The target is a phage baseplate assembly protein from Enterobacteriaceae.

Target sequence: MIGMDRRTGRAVSDTEQLISRLGQVMTTPKGARNRLRDFGSDVLKYYSANITPTTALLMKSAASDALTEPVNGLLDFECSKINIHPREAGCVMEFVGVFNGKTETVSVPLNV

Starting antibody Fv, numbered sequentially along each chain: VH: QITLKESGPTLVKPTQTLTLTCTFSGFTEDPAYLQASWIRQPPGKALEWLASILRRNLKQYNPSLKSRLTVTKDTSKNQVVLTMTNMDPVDTATYYCARMYSSTLDYWGQGTLVTVSS VL: DIQMTQSPSSLSTSVGDRVTITCRASQDIGDELAWYQQKPGKAPKLLIYDADKLRSGVASRFSGSGSGTDFTFTISSLQPEDVATYFCQQDLLYPFTFGQGTKLEIK

Predicted complex (target, then binder):
């Protein structure tokens, strides 16, 4: 029953949950929640339709800070690299790290 | 452990369309997760990035060549395919495919020289 | 586009010498820089990523440093097998761009 999808299917489900948590944090401005003022990130502060090298660096820094903030609930993911992939509409943030004992690459779309 | 190999024509006439295939092996994850780039190097000149294909079939193209380039991935054949239209003698170069991991090009194919001659 | 400028364009030196190659980015790229070695007739080989991180399996005589716009690649003691062209590349943002290369020769 649990193994009715392939092994990759179960790992994809865990990764989909990580994508959801990352997406919520990276798209929630800090201070948007009264009781959890440190929840979220400054990523959208620097996000724009035209990503430049300067804004890419600021977004990566904001995302890195948010990953280490305990209230964001992301400490189960040891991120080692963050990449920004611009698109015509929005971008994709790529997070490389260790999750559940394995090296994972997780893609989080922003602003589709 | 991952190995990449470029294949395709070595001689192309001006105005023709070039199609190059990168076949990868030794990749132990789902082939849909492979990320790859195409890079070319004209004889004696610098490397030029052409295109990348990422997870979820996301594609990036060099803006100076975007109208001429198409990159696709065929996971059933473990292949990444580059198509470049309207070839010109200035496009003569060695064409490489490379595995992209965290935006770094960590494994390269041996390359294939494509000559475009009038 | 982020332009990458290497210096020198060529360098001839002796076995055992310290070699220094520099790379300058036209814009701040943080530490998003890679160094490649390309021997004649072969594909490039990644040596250094994220400006200063040595790829597994690469000899410890190779090193990198720098951040922002100015980067340095060093061979602490040149060996005969290090004859090659060396390229820097930024991987912060598309289009990815390479330096023009530095050709390293013995003597």
């Amino acid at each position: 029953m649990i193994g009715m999808d392939r092994r990759t299917g179960r790992a994809v489900s865990d990764t989909e949950q990580l994508i959801s948590r990352l997406g919520q944090v990276m798209t929630t401005p800090k201070g948007a929640r009264n009781r959890l003022r440190d929840f979220g990130s400054d990523v959208l502060k620097y996000y724009s339709a035209n990503i430049t090298p300067t804004t890419a660096l600021l977004m990566k820094s904001a995302a890195s800070d948010a990953l280490t903030e305990p209230v964001n609930g992301l400490l189960d993911f040891e991120c080692s690299k963050i990449n920004i992939h611009p698109r015509e509409a929005g971008c994709v943030m790529e997070f490389v790290g260790v999750f559940n004992g394995k090296t994972e690459t997780v893609s989080v779309p922003l602003n589709v | 452990q991952i190995t990449l190999k470029e294949s395709g024509p070595t001689l192309v006439k001006p105005t023709q369309t070039l199609t190059l295939t990168c076949t990868f092996s030794g990749f132990t994850e789902d082939p849909a997760y492979l990320q790859a780039s195409w890079i070319r190097q004209p004889p004696g000149k610098a490397l030029e990035w052409l295109a990348s294909i990422l997870r979820r079939n996301l594609k990036q193209y060099n803006p100076s060549l975007k109208s001429r380039l198409t990159v696709t991935k065929d996971t059933s054949k473990n292949q990444v395919v580059l198509t470049m239209t309207n070839m010109d003698p200035v496009d003569t170069a060695t064409y490489y495919c490379a595995r992209m991991y965290s935006s770094t090009l960590d494994y390269w194919g041996q390359g294939t020289l494509v000559t475009v001659s009038s | 586009d982020i332009q990458m400028t290497q210096s020198p364009s060529s360098l001839s030196t002796s076995v055992g010498d310290r070699v220094t190659i520099t790379c300058r980015a036209s814009q701040d790229i943080g530490d998003e820089l890679a160094w490649y070695q390309q021997k004649p007739g072969k594909a490039p080989k990644l040596l250094i990523y994220d400006a200063d991180k040595l790829r597994s399996g690469v000899a410890s005589r190779f090193s990198g440093s720098g951040s922002g716009t100015d980067f340095t690649f060093t061979i602490s003691s040149l060996q005969p097998e290090d004859v090659a062209t060396y390229f820097c590349q930024q991987d912060l943002l598309y289009p990815f761009t390479f330096g023009q290369g530095t050709k390293l020769e013995i003597k």

All structures and binding effects described here are computed, and none is measured.

The first candidate changes light aspartate 50 to tyrosine and light leucine 92 to glutamate, and is expected to be a much weaker binder. In the starting design, light Asp50 forms a salt bridge with target Lys81, and light Leu92 rests against Pro53, Leu57 and Lys60 on a target helix. The candidate cannot be placed reliably on the target. Losing the charge pair or adding a charge beside nonpolar residues could each be responsible. The starting sequence remains the working design.

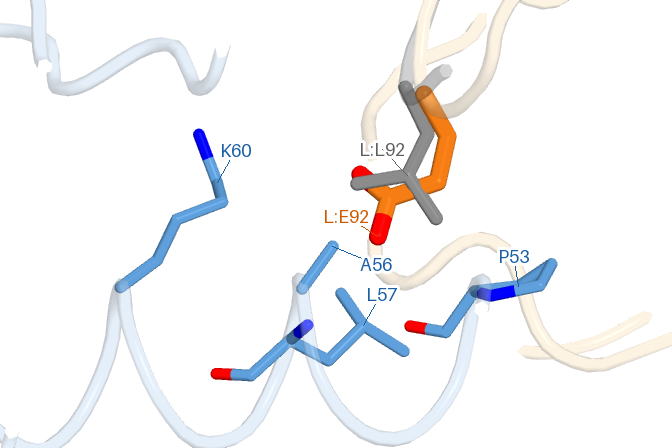
Light leucine 92 (gray) to glutamate (orange), overlaid on the earlier pose, with target Pro53, Ala56, Leu57 and Lys60 (blue). In every panel, a dashed line is a polar contact in that particular model; the text goes by what most predictions agree on, which may be fewer bonds.

Changing light glycine 30 to aspartate is predicted to be strongly deleterious. This CDR-L1 glycine only grazes target Leu57, and the aspartate variant has no dependable binding mode. There may be too little room for a charged side chain beside the leucine, or the loop may need glycine's flexibility.

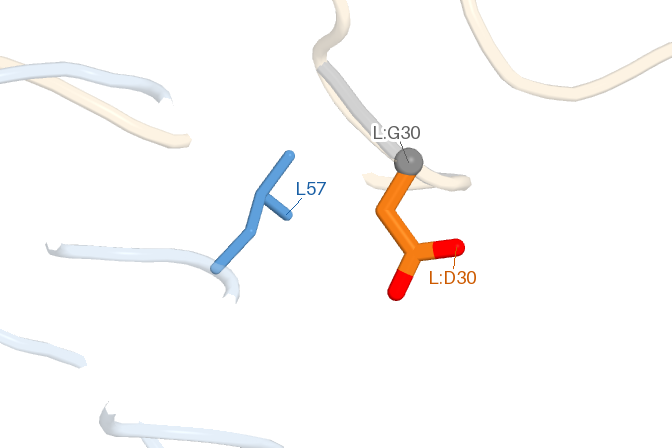
Light glycine 30 to aspartate, overlaid on the earlier pose, with target Leu57.

Heavy serine 102 to tryptophan also gives a much weaker predicted binder. The serine, in CDR-H3, hydrogen bonds to Asn83 on a target strand. The new contacts are uncertain, but the bulky indole plausibly gives up that bond and crowds the strand.

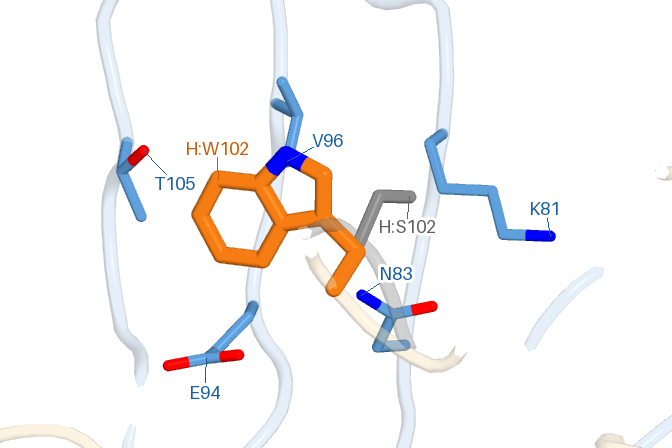
Heavy serine 102 to tryptophan, with target Lys81, Asn83, Glu94, Val96 and Thr105.

At the adjacent position, heavy serine 103 to proline is predicted to be highly deleterious. The serine lightly touches target Asn83, His85 and Glu94, and no reliable complex emerges with proline. Proline restricts the backbone and lacks an amide hydrogen, so it may distort the loop that presents heavy Ser102.

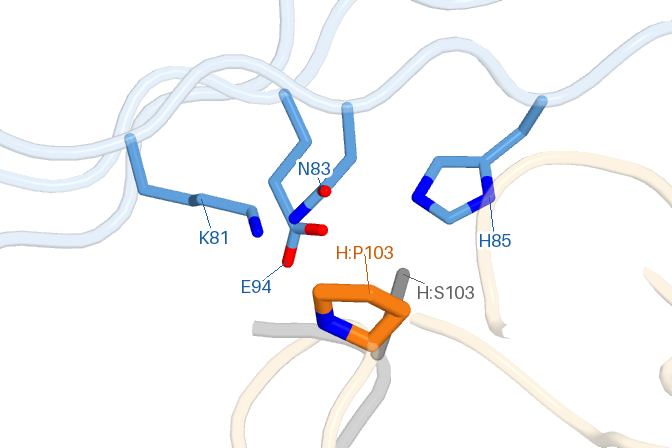
Heavy serine 103 to proline, overlaid on the earlier pose, with target Lys81, Asn83, His85 and Glu94.

With light leucine 93 changed to tyrosine, the antibody is expected to bind far more weakly. This CDR-L3 leucine nestles among target Ile51, Thr52, Pro53 and Pro86. The tyrosine's placement is unresolved, but a longer, rigid side chain with a polar tip probably fits this largely nonpolar site poorly.

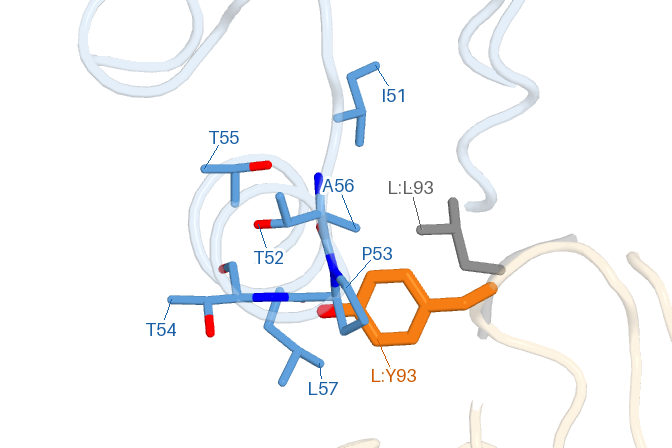
Light leucine 93 to tyrosine, overlaid on the earlier pose, with target Ile51 through Leu57.

Heavy tyrosine 33 to serine is predicted to be beneficial, and this candidate becomes the working design. Neither residue at this CDR-H1 position makes a lasting contact with the target. Elsewhere, heavy Arg55 loses its hydrogen bond to the backbone of target Thr105, and light Gln27 stops packing against target Pro53. These contacts do not explain the gain.

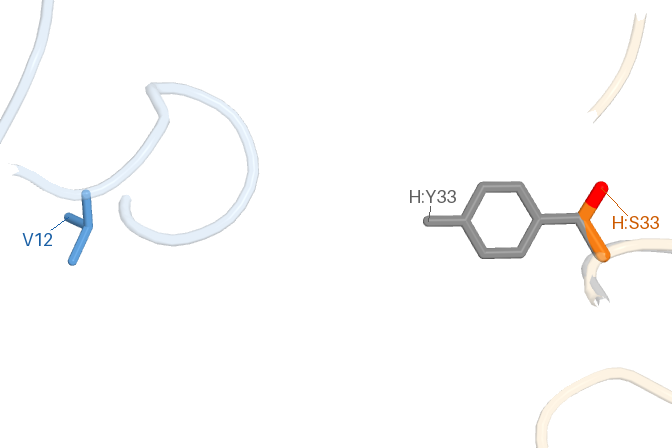
Heavy tyrosine 33 to serine, with target Val12.

A candidate combining heavy leucine 54 to phenylalanine with heavy arginine 55 to serine is expected to be a much weaker binder than the new working design. In CDR-H2, the leucine lies against target His85, while the arginine touches and hydrogen bonds to target Thr105. The altered antibody has no well-defined position on the target, so possible crowding by the ring cannot be separated from loss of the arginine's reach.

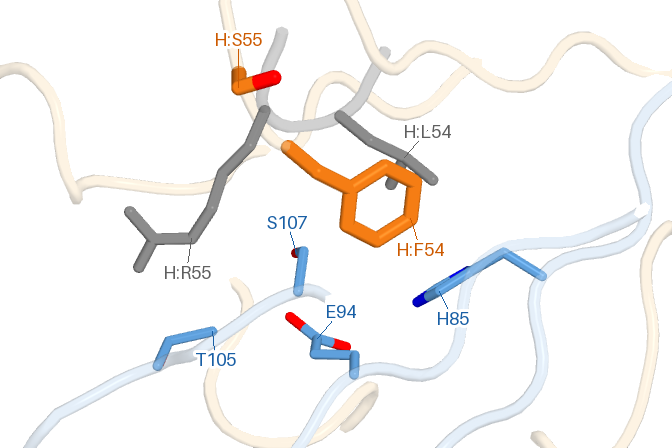
Heavy leucine 54 to phenylalanine and heavy arginine 55 to serine, with target His85, Glu94, Thr105 and Ser107.

Together, heavy serine 103 to leucine and light leucine 92 to phenylalanine are predicted to be strongly deleterious. In the working design, heavy Ser103 hydrogen bonds to target Asn83, which a leucine side chain cannot do. Light Leu92 covers target Pro53, Leu57 and Lys60, where a flat ring may fit less well. The new arrangement is uncertain, and either substitution could account for the loss.

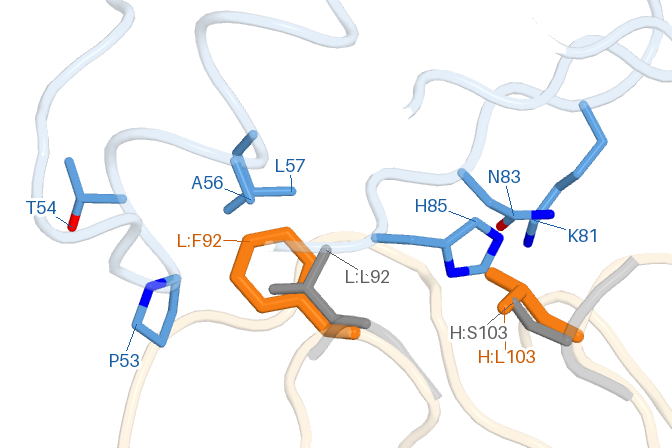
Light leucine 92 to phenylalanine and heavy serine 103 to leucine, overlaid on the earlier pose, with target residues including Pro53, Leu57, Asn83 and His85.

Changing heavy glutamine 35 to tyrosine and heavy serine 102 to glutamine yields a much weaker predicted binder. Heavy Tyr35 retains a hydrogen bond to target Glu94 and adds packing against it. Heavy Gln102 trades the bond to target Asn83 for one to Ser80, and lies against target Lys81 and Val96. Heavy Arg55 exchanges packing on target Thr105 for a backbone bond, light Gln27 regains target Pro53, and light Leu92 loses target Lys60. The new contacts may be worth less than those they displace, although neither substitution is tested alone.

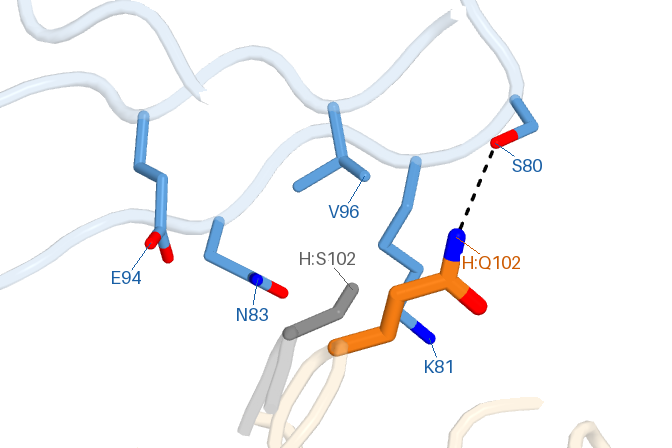
Heavy serine 102 to glutamine, with target Ser80, Lys81, Asn83, Glu94 and Val96.

Heavy threonine 28 to serine is predicted to be neutral, leaving the working design unchanged. Neither side chain steadily engages the target from this CDR-H1 position, consistent with the lost methyl group mattering little.

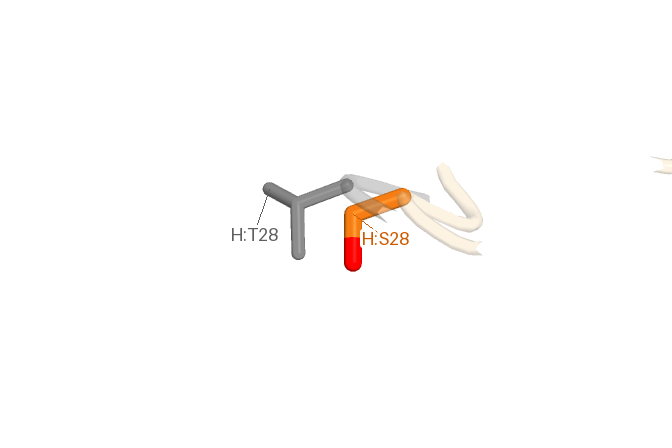
Heavy threonine 28 to serine, with no target residue near enough to draw.

Pairing heavy serine 103 to asparagine with light arginine 55 to histidine is expected to give a stronger binder, and both enter the working design. Heavy Asn103 packs against target Asn83, where the serine made a hydrogen bond. Light position 55, in CDR-L2, has no persistent target contact before or after. A compact amide may suit this polar strand surface, but the benefit cannot be assigned to either substitution.

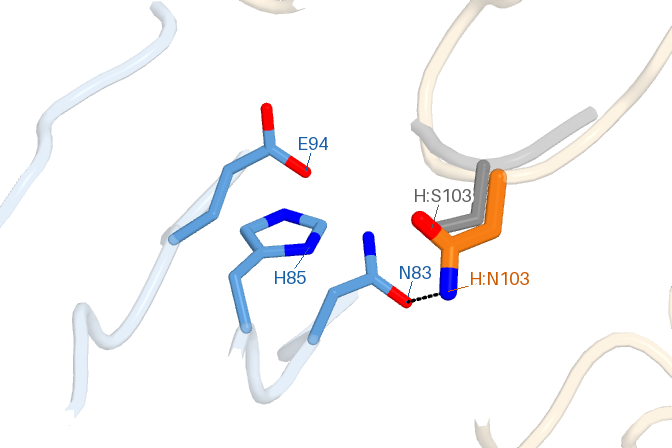
Heavy serine 103 to asparagine, with target Asn83, His85 and Glu94.

The next candidate carries heavy threonine 28 to serine and heavy arginine 55 to glutamate, a combination predicted to be beneficial. Both are carried forward. Heavy position 28 still has no steady partner, while heavy Glu55 gives up the arginine's packing on target Thr105 and only brushes target Ser107. The earlier neutral result for heavy Ser28 points toward the glutamate, though that comparison used a different working design. Charge reversal may help, but the contacts do not show why.

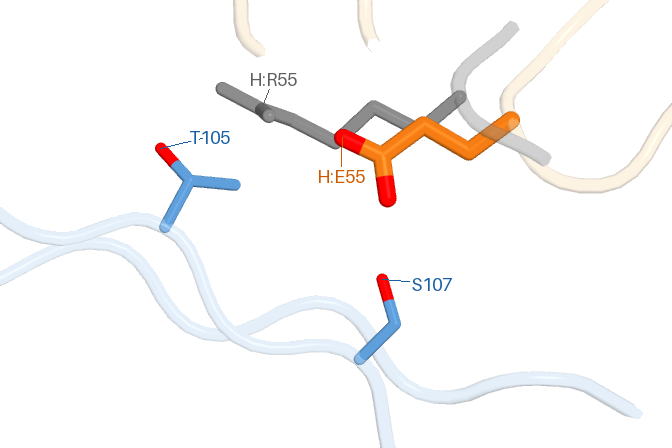
Heavy arginine 55 to glutamate, with target Thr105 and Ser107.

Heavy leucine 54 to tyrosine with light aspartate 50 to serine is expected to weaken binding greatly. The original residues contact target His85 and Lys81, respectively, and their replacements give no trustworthy model of the complex. Serine cannot preserve the salt bridge, and an aromatic ring may again be too large beside the histidine.

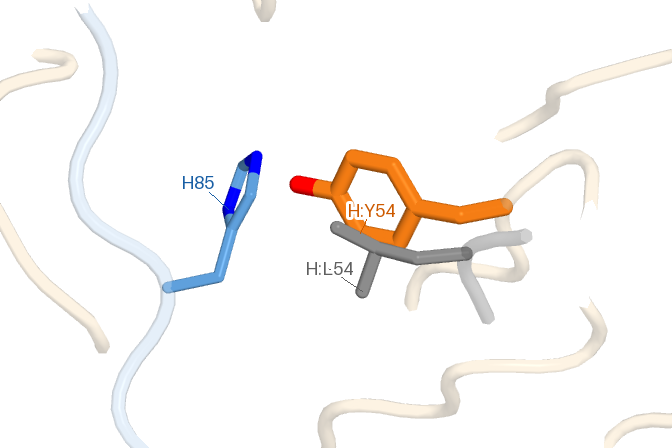
Heavy leucine 54 to tyrosine, with target His85.

For heavy arginine 56 to glycine plus heavy glutamine 60 to glutamate, the predicted effect is neutral, and neither is kept. Heavy position 56 makes no stable target contact in either form. Heavy Gln60 hydrogen bonds to the backbone of target Pro86, whereas glutamate, lacking the amide donor, merely skims target His85 and Pro86. The bond appears dispensable, unless the glycine offsets its loss.

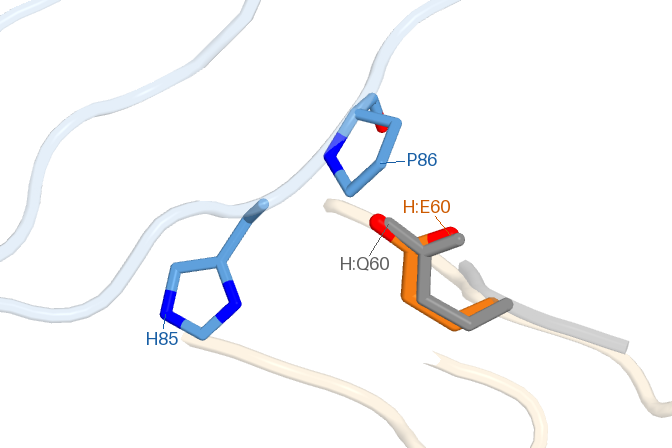
Heavy glutamine 60 to glutamate, with target His85 and Pro86.

Light leucine 93 to glycine is predicted to be deleterious. Packing against target Ile51, Thr52, Pro53 and Pro86 disappears, as does a hydrogen bond from the backbone of heavy Ser102 to target Lys81. Taken with the tyrosine result, this suggests a site that needs filling but has limited room.

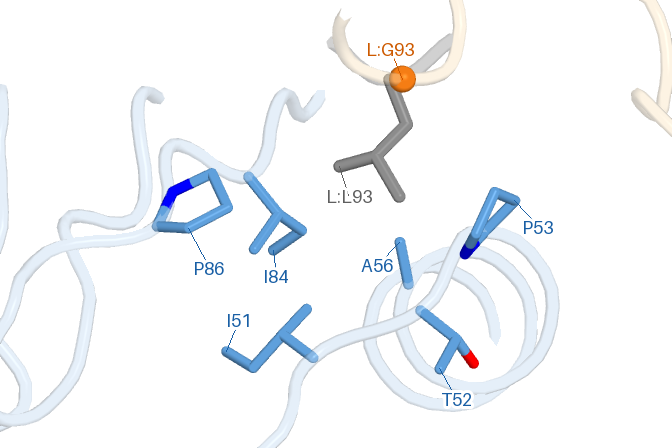
Light leucine 93 to glycine, with target Ile51, Thr52, Pro53, Ala56, Ile84 and Pro86.

Combining heavy leucine 54 to tyrosine with light leucine 93 to valine is expected to produce a far weaker binder. The heavy leucine meets target His85 and the light leucine fills the site around target Pro53 and Pro86, but the replacements cannot be positioned with confidence. Valine may be too short, although every candidate with an aromatic residue at heavy position 54 fares badly, so the tyrosine could be enough.

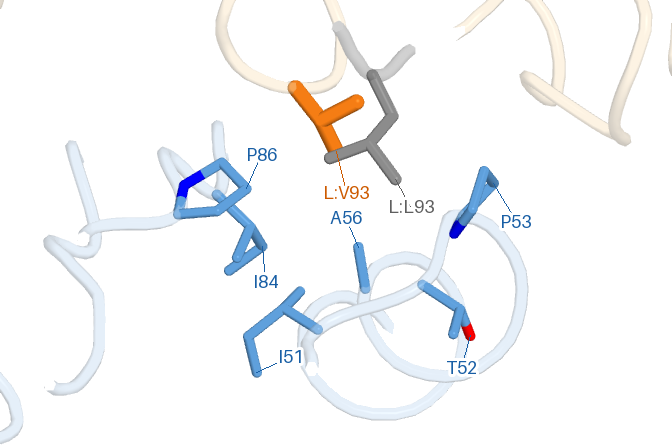
Light leucine 93 to valine, with target Ile51, Thr52, Pro53, Ala56, Ile84 and Pro86.

Heavy asparagine 103 to leucine, together with light glutamine 27 to leucine, is predicted to be deleterious. Heavy Leu103 keeps the contact with target Asn83 and adds target His85, while light Leu27 lies against target Pro53 as the glutamine does. However, the backbone bond from heavy Ser102 to target Lys81 is lost. The extra nonpolar contact may come at the cost of CDR-H3 geometry, though the two substitutions are not separated.

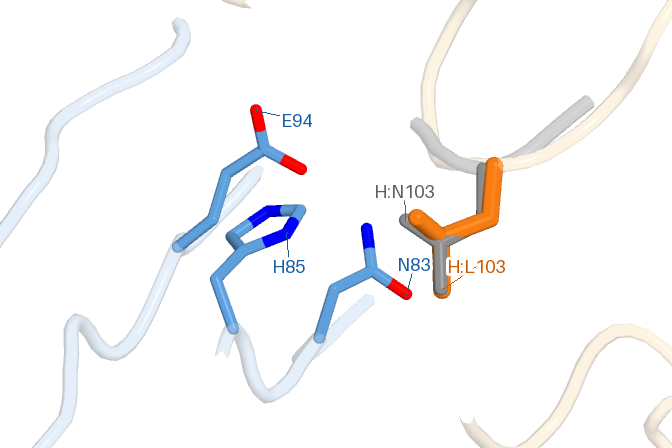
Heavy asparagine 103 to leucine, with target Asn83, His85 and Glu94.

The best design overall carries heavy threonine 28 to serine, tyrosine 33 to serine, arginine 55 to glutamate and serine 103 to asparagine, plus light arginine 55 to histidine. It is expected to be a much stronger binder than the starting design, and its interface is modelled with confidence.

Final sequence: VH: QITLKESGPTLVKPTQTLTLTCTFSGFSEDPASLQASWIRQPPGKALEWLASILERNLKQYNPSLKSRLTVTKDTSKNQVVLTMTNMDPVDTATYYCARMYSNTLDYWGQGTLVTVSS VL: DIQMTQSPSSLSTSVGDRVTITCRASQDIGDELAWYQQKPGKAPKLLIYDADKLHSGVASRFSGSGSGTDFTFTISSLQPEDVATYFCQQDLLYPFTFGQGTKLEIK

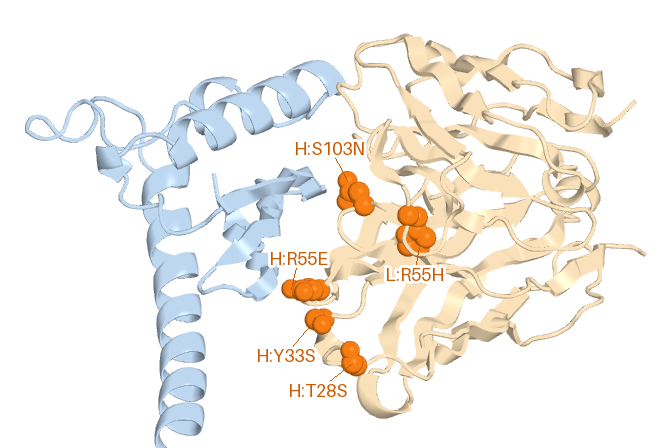
The final complex, with the target in pale blue, the antibody in pale orange and side chains that differ from the start as orange spheres.

Against this target, the predictions favor medium-sized aliphatic side chains at the main packing sites: light Leu92 on the target helix, light Leu93 among target Ile51, Thr52, Pro53 and Pro86, and heavy Leu54 against target His85. Heavy Leu58 and light Tyr94 also contact that histidine but are not varied. The favored designs keep acidic partners for the target's lysines, with light Glu32 bridging to Lys60 and Lys81 and light Asp50 to Lys81. Along the target strands they use compact polar residues, with heavy Ser102 and Asn103 at target Asn83 and heavy Gln35 at target Glu94.

The predictions disfavor tyrosine or glycine at light 93, aspartate at light 30, bulk at heavy 102 and proline at heavy 103. On the less direct evidence of paired substitutions, they also disfavor aromatic residues at heavy 54, leucine at heavy 103 and replacement of light Asp50 or Leu92. The predicted gains come from keeping this core largely intact while changing positions at its edge or outside direct contact.